# Mutational analysis of a minibinder against a Kribbella lactoylglutathione lyase family enzyme

The target was a catechol 2,3-dioxygenase-like lactoylglutathione lyase family enzyme from Kribbella.

Target sequence: MLYVADVDASATFYRDRLGFRIGFLHGNPPFYGSVSRDGATLHLKLVHEPVFAAGVVEREGLIMAFVETPDVRELYTEYLAAEAEIVQKLTKQAWGGTDFIVRDLDGNAIAFVG

Starting binder sequence: MMRWRFRFRGHDFSAVAVPLDEYDVVIRVESASGRGRRVRLTKAGLNERMFEYWARWLAQRIYDRYLKNQ

Predicted starting complex, target first:
């Protein structure tokens, strides 16, 4: 679940900047919706302030969702070209797998892993 | 409830995935010395393999901040 200040703006960001498809938007104005890419679905929930969920992750300073993708290196190149905010560069991890992390409009960290 | 005790870069860690709500879990990792990190992740797509992946990702952050220069 991603917490956002504006569900329409966030859905548009995921569609236009990150190449997701809008699944649905619920409400007028929307307070809930979904975006999907490569078999992964992320849900967007309206919150008024602040965009990070209180409590459990405050010590880390990040809210994380992840998307597994077989094409993580190609996706990274796509997101660099789209000028997405990269908060962790593409990294081959010592335990296997490769990931990078982008930040959305609301400061949610989204990891892509392959 | 997923739990895992493991060694990483010469140090002992413990990890647990704790339900947060209907959609999300918190993965909590702690070193034997008591240094901890947490992330919130969606339940969707989270299996034992991905739990262990993110547990090691958190252990790497603990190691880099507190342990590698000891």
């Amino acid at each position: 679940m991603l917490y956002v200040a504006d569900v329409d703006a966030s859905a548009t960001f995921y569609r236009d900047r990150l190449g997701f498809r809008i699944g649905f938007l619920h409400g007028n104005p929307p307070f809930y919706g979904s975006v999907s890419r490569d078999g992964a679905t992320l849900h967007l929930k309206l919150v008024h302030e602040p965009v990070f969920a209180a409590g459990v992750v405050e010590r880390e300073g990040l809210i994380m969702a992840f998307v597994e993708t077989p094409d993580v290196r190609e996706l990274y190149t796509e997101y660099l070209a789209a000028e997405a905010e990269i908060v962790q560069k593409l990294t081959k991890q010592a335990w296997g797998g490769t990931d990078f992390i982008v930040r959305d409009l609301d400061g949610n960290a989204i990891a892509f892993v392959g | 409830m997923m739990r895992w005790r493991f060694r990483f870069r010469g140090h002992d860690f413990s990890a647990v995935a704790v339900p947060l709500d209907e959609y999300d879990v918190v993965i909590r990792v702690e070193s034997a010395s008591g240094r901890g990190r947490r992330v919130r992740l969606t339940k969707a797509g989270l299996n034992e393999r991905m739990f262990e992946y993110w547990a090691r990702w958190l252990a790497q952050r603990i190691y880099d901040r507190y342990l590698k220069n000891q």

All structures and outcomes reported here were predicted computationally, and none was tested by experiment.

## 1. Arg38Lys and Arg56His

The binder mutations Arg38Lys and Arg56His gave no predicted change from the running best, then the starting design, which was retained. On strand 4, Arg38 had only grazed target Val57 and Glu60, whereas lysine rested against Glu60 and preserved the positive charge. In the helix, histidine lay against target Trp95 as arginine had, suggesting that this contact did not require a long, charged side chain.

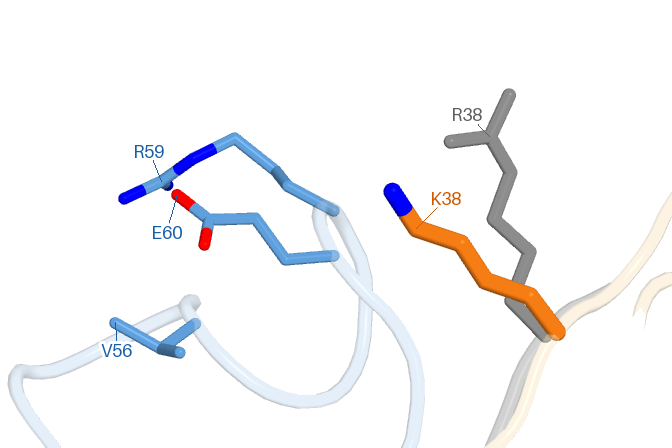
Arg38Lys is shown with the old side chain in gray, the new one in orange, and target Val56, Arg59 and Glu60 in blue. Only one of the repeated predictions is pictured each time, with dashes for its possible hydrogen bonds; a bond that most other predictions lack is treated as absent in the text.

## 2. Met50Pro and Leu58Pro

With Met50Pro and Leu58Pro, predicted affinity fell far below that of the running best, and the binder could not be placed reliably. Met50 had packed against target Phe66, Glu68 and Val113, while Leu58 had made no consistent target contact. Both lay in the helix, and proline lacks the amide hydrogen needed for helical hydrogen bonding, so the pair probably damaged the fold as well as the interface.

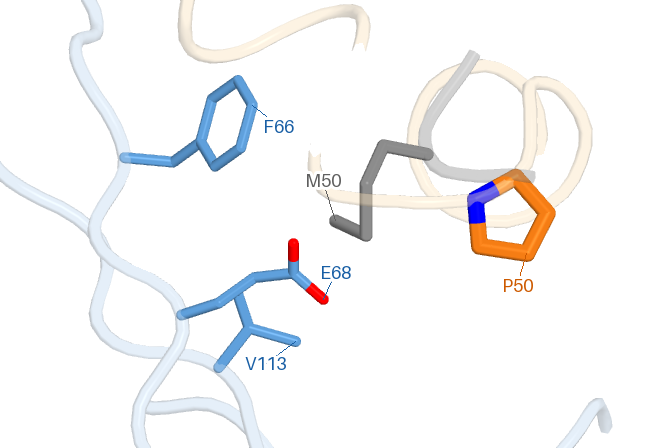
Met50Pro is superimposed on the earlier design's pose, beside target Phe66, Glu68 and Val113.

## 3. Asp24Trp and Trp57Tyr

The binder with Asp24Trp and Trp57Tyr was predicted to be much weaker than the running best. On strand 3, position 24 exchanged a hydrogen bond to the backbone of target Met1 for packing against target Tyr3 and Met64. In the helix, Tyr57 kept the hydrogen bond to target Gln88 and the contact with Trp95, but lost target Met64 and Ile101. The smaller ring may have covered this hydrophobic patch less well, although neither mutation was tested alone.

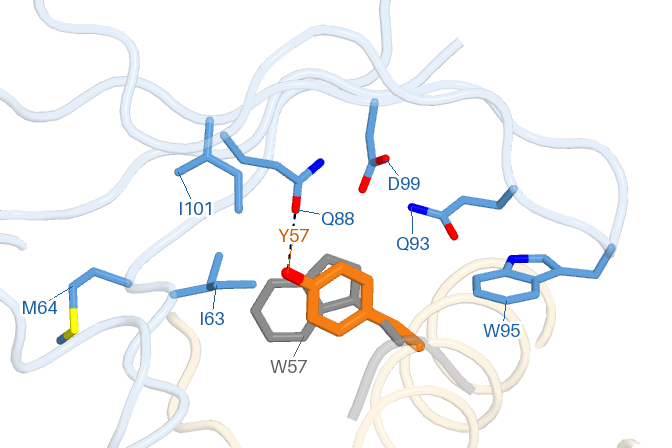
Trp57Tyr is shown among target residues including Met64, Gln88, Trp95 and Ile101.

## 4. Arg49Lys and Leu58Phe

Arg49Lys and Leu58Phe, both in the binder's helix, had a neutral influence on predicted binding and were not kept. Lysine preserved the salt bridge to target Glu68, and Phe58 only brushed target Gly61. Elsewhere, binder Arg37 gained a hydrogen bond to the backbone of target Glu60, and binder Leu41 reached target Ile63 and Ala65. Losses may have offset these gains: binder Arg40 gave up target Ile63 and its backbone bond to Met64, and binder Trp54 also left Met64.

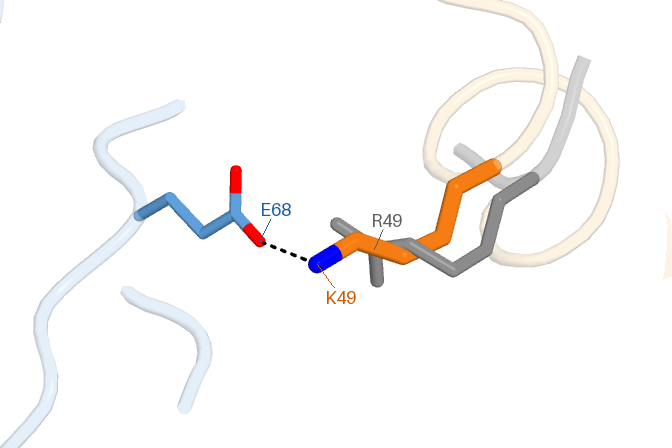
Arg49Lys is shown beside target Glu68.

## 5. Thr42Ile and Tyr53Phe

Thr42Ile with Tyr53Phe was a large predicted regression from the running best and yielded no dependable binding pose. Thr42, on strand 4, had lightly touched target Met1, Met64 and Phe66. Tyr53, in the helix, had sat among target Trp95, Gly97, Asp99 and Val113 and hydrogen-bonded to Asp99. Phenylalanine lacks the hydroxyl for that bond, a plausible cause of the loss, but Thr42Ile could also have contributed.

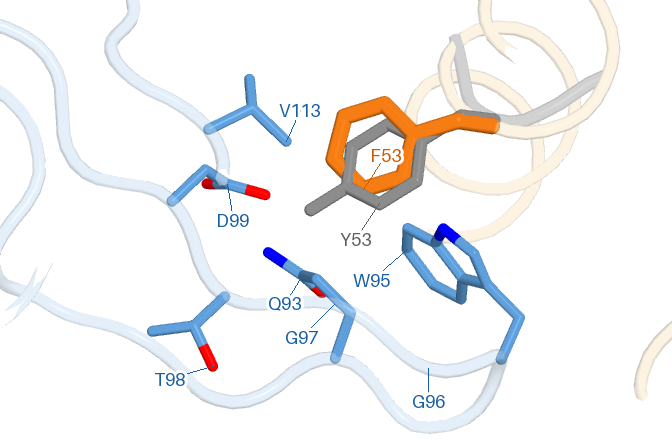
Tyr53Phe is overlaid on the earlier design's pose, with target residues including Trp95, Gly97, Asp99 and Val113.

## 6. Ala44Glu

Ala44Glu raised predicted affinity, and this mutant became the running best. From the loop after strand 4, alanine had scarcely reached target Phe66, whereas the longer glutamate packed against target Thr41. It formed no salt bridge, so the gain may have come from extending the interface onto a polar part of the target's sheet. Binder Trp57 lost its contact with target Met64, which therefore appeared dispensable.

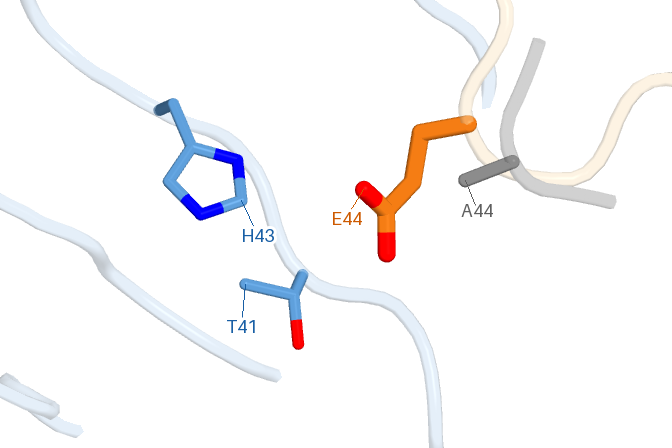
Ala44Glu is shown with target Thr41 and His43.

## 7. Met50Asn and Trp54Met

The mutant carrying Met50Asn and Trp54Met was predicted to bind far more weakly than the running best. Of methionine's contacts with target Phe66, Glu68 and Val113, Asn50 retained only a faint one with Phe66. One helical turn away, Trp54 had covered target Met64, Phe66, Ala111 and Val113, but Met54 reached only Ile63 and Phe66. Contacts along the binder's strand 4 also shifted. A short polar residue and a slimmer, flexible one probably left this hydrophobic surface poorly covered.

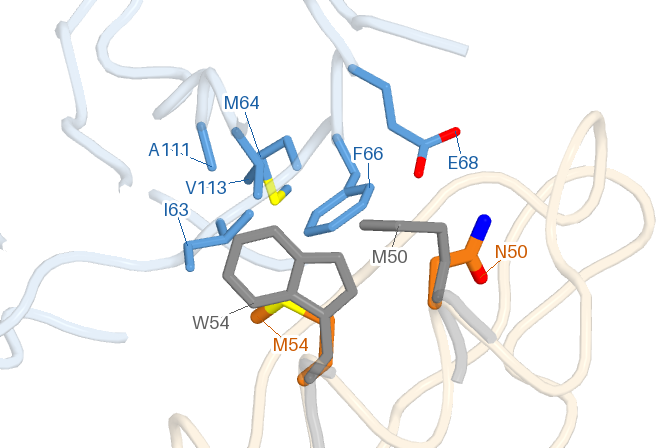
Trp54Met and Met50Asn are shown with target Ile63, Met64, Phe66, Glu68, Ala111 and Val113.

## 8. Tyr53Leu

Tyr53Leu strongly disfavored predicted binding, leaving no reliable model of the complex. This single mutation isolated the importance of Tyr53. Leucine is hydrophobic, but offers neither a flat ring to lie against target Trp95 and Gly97 nor a hydroxyl for target Asp99. Hydrophobicity alone was apparently insufficient at this site.

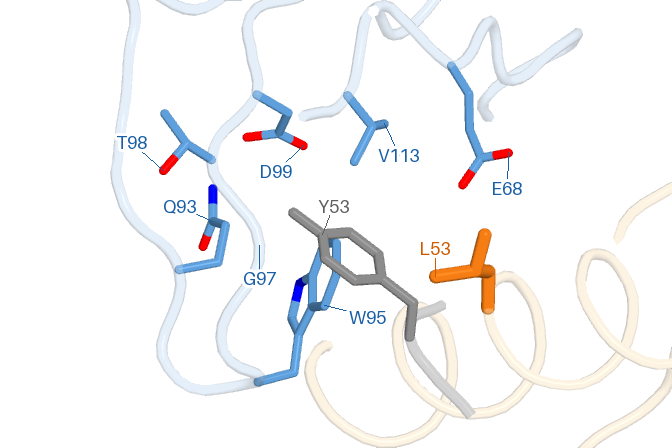
Tyr53Leu is shown among target residues including Trp95, Gly97, Asp99 and Val113.

## 9. Leu46Glu and Trp57Tyr

Leu46Glu with Trp57Tyr produced a steep predicted decline from the running best, and the binder's placement became uncertain. Leu46, in a loop, had rested on target Phe66, while Trp57 had hydrogen-bonded to target Gln88 and packed against Trp95 and Ile101. A carboxylate is a poor partner for a phenyl ring's face, so either mutation could have been responsible. Both mutants containing Tyr57 fared badly, but each carried a second change.

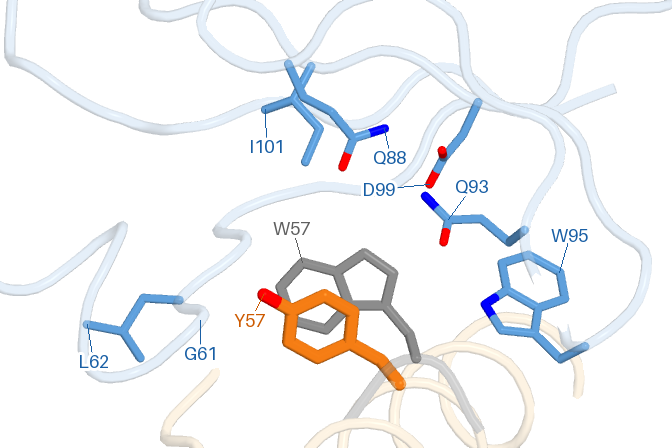
Trp57Tyr is shown with target residues including Gln88, Trp95 and Ile101.

## 10. Leu41Met and Arg61Thr

With Leu41Met and Arg61Thr, predicted affinity was neither raised nor lowered, and the running best stood. On strand 4, methionine took over leucine's packing against target Met64 and Phe66, consistent with a site that accepted either hydrophobic chain. In the helix, Thr61 lost arginine's hydrogen bond to target Gln88 and found no replacement, suggesting that this bond contributed little.

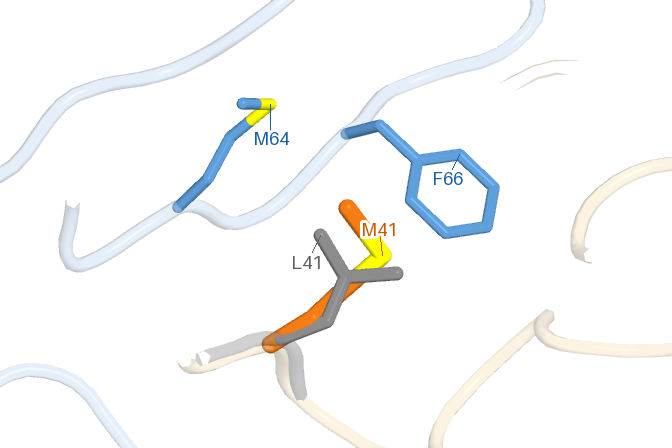
Leu41Met is shown with target Met64 and Phe66.

## 11. Val39Glu

The binder with Val39Glu was comparable to the running best in predicted affinity and was not carried forward. Valine, on strand 4, had packed against target Leu62 and Met64, whereas glutamate made no persistent contact. The backbone hydrogen bond between binder Arg40 and target Leu62 also disappeared. These contacts with the target's loop thus seemed to be of minor importance.

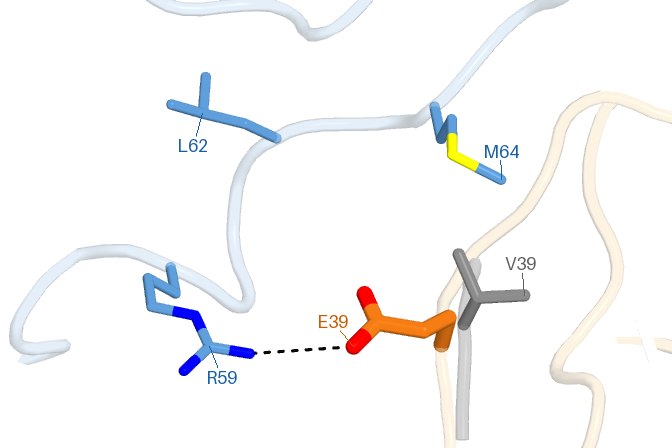
Val39Glu is shown with target Arg59, Leu62 and Met64.

## 12. Tyr53Arg and Arg56Gln

Tyr53Arg and Arg56Gln in the binder's helix heavily disfavored predicted binding, and no trustworthy pose emerged. Both original residues had lain against target Trp95. Arginine at position 53 could in principle pair with target Asp99, but it cannot reproduce the shape of a tyrosine ring. Given the result for Tyr53Leu, position 53 was the likelier source of the loss.

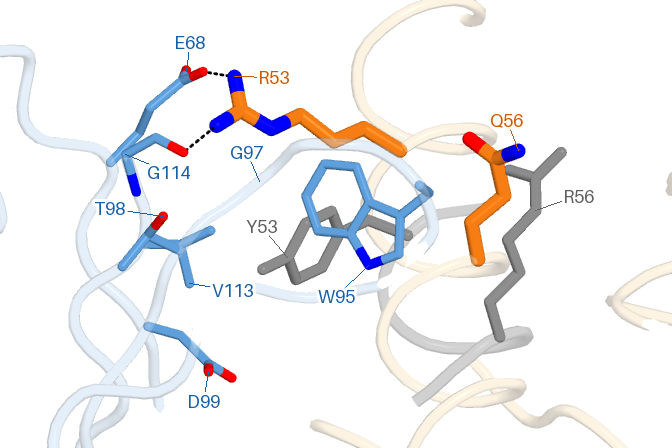
Tyr53Arg and Arg56Gln are shown with target residues including Glu68, Trp95, Asp99 and Val113.

## 13. Arg40His and Arg49Lys

Arg40His with Arg49Lys was a predicted regression from the running best. His40 kept the backbone hydrogen bond to target Met64, but lost the one to Leu62 and the packing against Ile63. Lys49 barely reached target Glu68, although it had held the salt bridge in mutant 4. The shorter lysine may have made that bridge less dependable, but the two effects could not be separated.

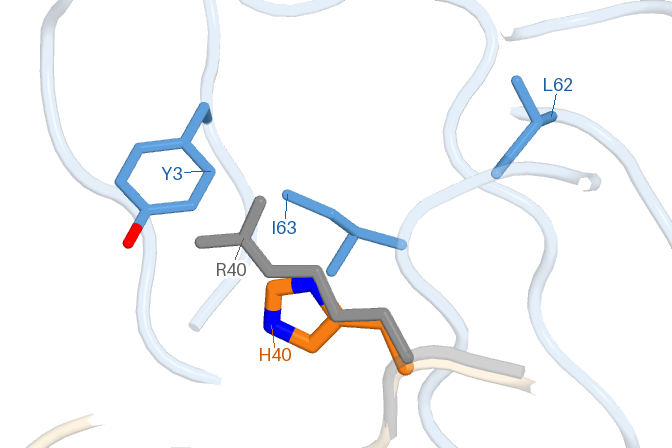
Arg40His is shown with target Tyr3, Leu62 and Ile63.

## 14. Arg40Val

Arg40Val left predicted affinity about level with the running best and was not retained. Valine, which suits a β-strand, kept the packing against target Ile63 and the backbone bond to Met64, while binder Glu44 gained a hydrogen bond to target His43. The backbone bond to target Leu62 was lost again, so that loss alone was unlikely to explain mutant 13.

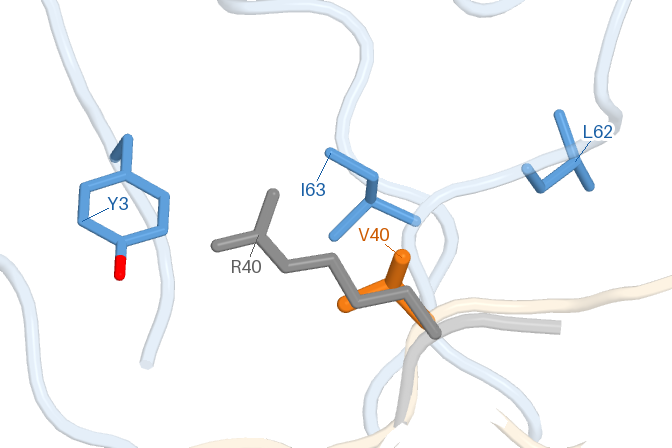
Arg40Val is shown beside target Tyr3, Leu62 and Ile63.

## 15. Met50Leu and Trp54Met

With Met50Leu and Trp54Met, the binder was predicted to be far weaker than the running best. Leu50 held target Phe66 and Glu68 but not Val113, and Met54 again reached only target Ile63 and Phe66. New contacts elsewhere, including binder Tyr53 against target Phe66, did not compensate. Keeping position 50 hydrophobic was therefore not enough alongside Met54. As in mutant 7, the pair's withdrawal from target Ala111 and Val113 was a likely cause.

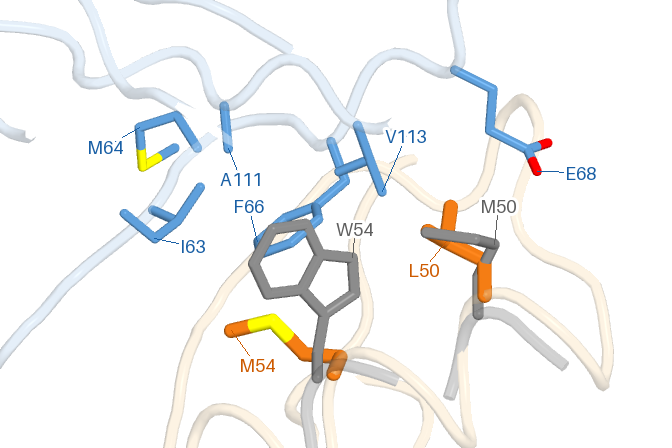
Trp54Met and Met50Leu are shown with target Ile63, Met64, Phe66, Glu68, Ala111 and Val113.

## 16. Val39Met and Arg56Asn

Val39Met and Arg56Asn together favored predicted binding and joined Ala44Glu in the new running best. Met39 gave up valine's packing against target Leu62 and Met64 without forming a stable contact of its own, and Asn56 lay against target Trp95 as arginine had. The contacts did not explain the gain, and neither mutation could be credited alone.

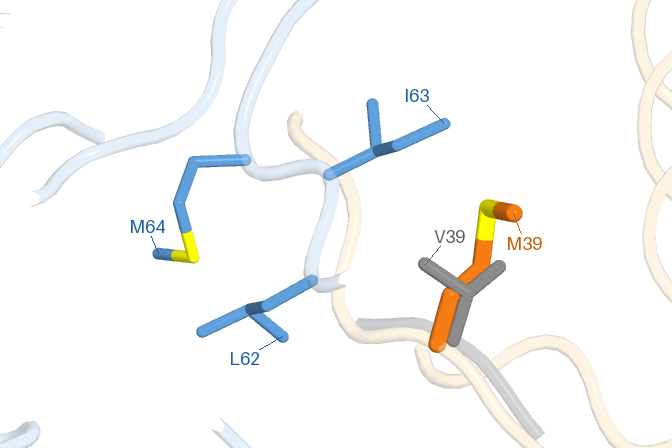
Val39Met is shown with target Leu62, Ile63 and Met64.

## 17. Arg9Glu and Asn56Gln

Arg9Glu with Asn56Gln brought no predicted change, so the running best was kept. Arg9, in a loop, had only skimmed target Ala94, and glutamate made no lasting contact, which may explain why the charge reversal was tolerated. Gln56 remained against target Trp95, as arginine, histidine and asparagine had, pointing to a permissive position.

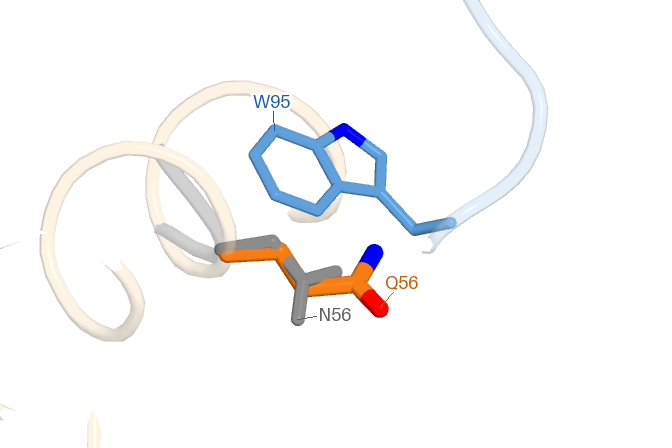
Asn56Gln is shown beside target Trp95.

## 18. Trp54Gln

Trp54Gln sharply lowered predicted affinity relative to the running best. Glutamine kept contact with target Phe66 but lost Ala111 and Val113. Binder Thr42 and Tyr53 also lost backbone hydrogen bonds with target Met64 and Trp95, respectively, and binder Leu46 left target Phe66. New contacts from binder Tyr23 to target Tyr32 and from binder Met39 to target Phe66 did not make up for this. The large indole probably both covered the hydrophobic patch and kept neighboring residues seated, consistent with the two Met54 mutants.

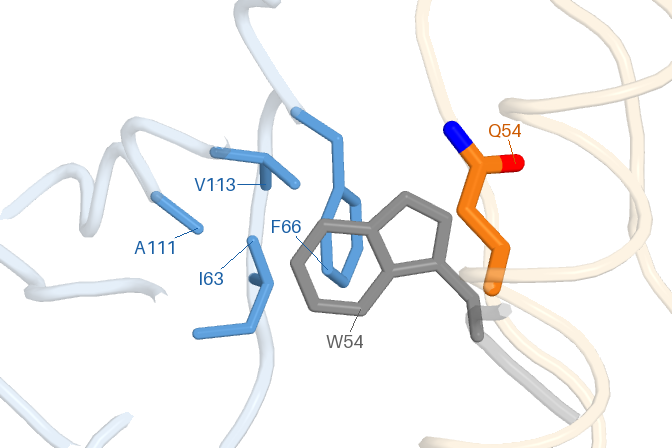
Trp54Gln is shown with target Ile63, Phe66, Ala111 and Val113.

## Final design

The best design overall was mutant 16, which carried Val39Met, Ala44Glu and Arg56Asn. It was predicted to bind far better than the starting design, and its interface was modelled with confidence.

Final binder sequence: MMRWRFRFRGHDFSAVAVPLDEYDVVIRVESASGRGRRMRLTKEGLNERMFEYWANWLAQRIYDRYLKNQ

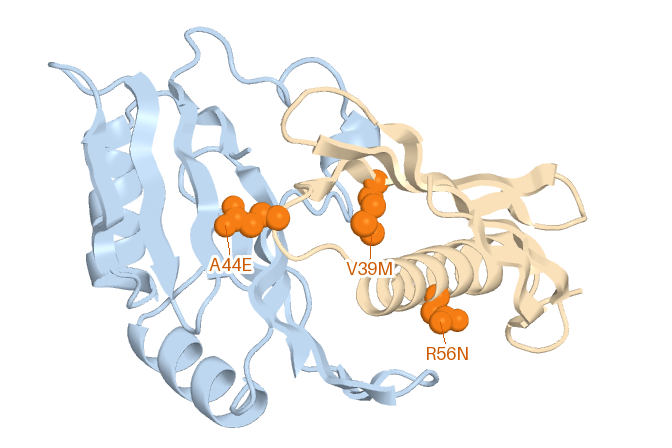
The final complex is shown with the target in pale blue, the binder in pale orange, and side chains that differ from the start as orange spheres.

## What the predictions favored

The predictions favored a binder helix that laid large side chains across the target's sheet and its Trp95 loop. The clearest preferences were tyrosine at binder position 53, against target Trp95 and Val113 and hydrogen-bonded to Asp99, and tryptophan at 54, over target Phe66, Ala111 and Val113. Double mutants also pointed, less directly, to binder Met50 on target Phe66 and Val113, binder Trp57 between target Gln88, Trp95 and Ile101, and binder Leu46 on target Phe66.

Around this core, the favored designs had leucine or methionine at binder position 41, backbone pairing between strand 4 and target Met64, a positive residue at 49 that reached target Glu68, and glutamate at 44 beside target Thr41. Binder positions 39 and 56 accepted varied side chains, with methionine and asparagine beneficial as a pair. The predictions argued against replacing Tyr53 or Trp54 and, on the evidence of paired changes, against prolines in the helix, a smaller ring at 57, and polar or charged replacements for the residues covering target Phe66.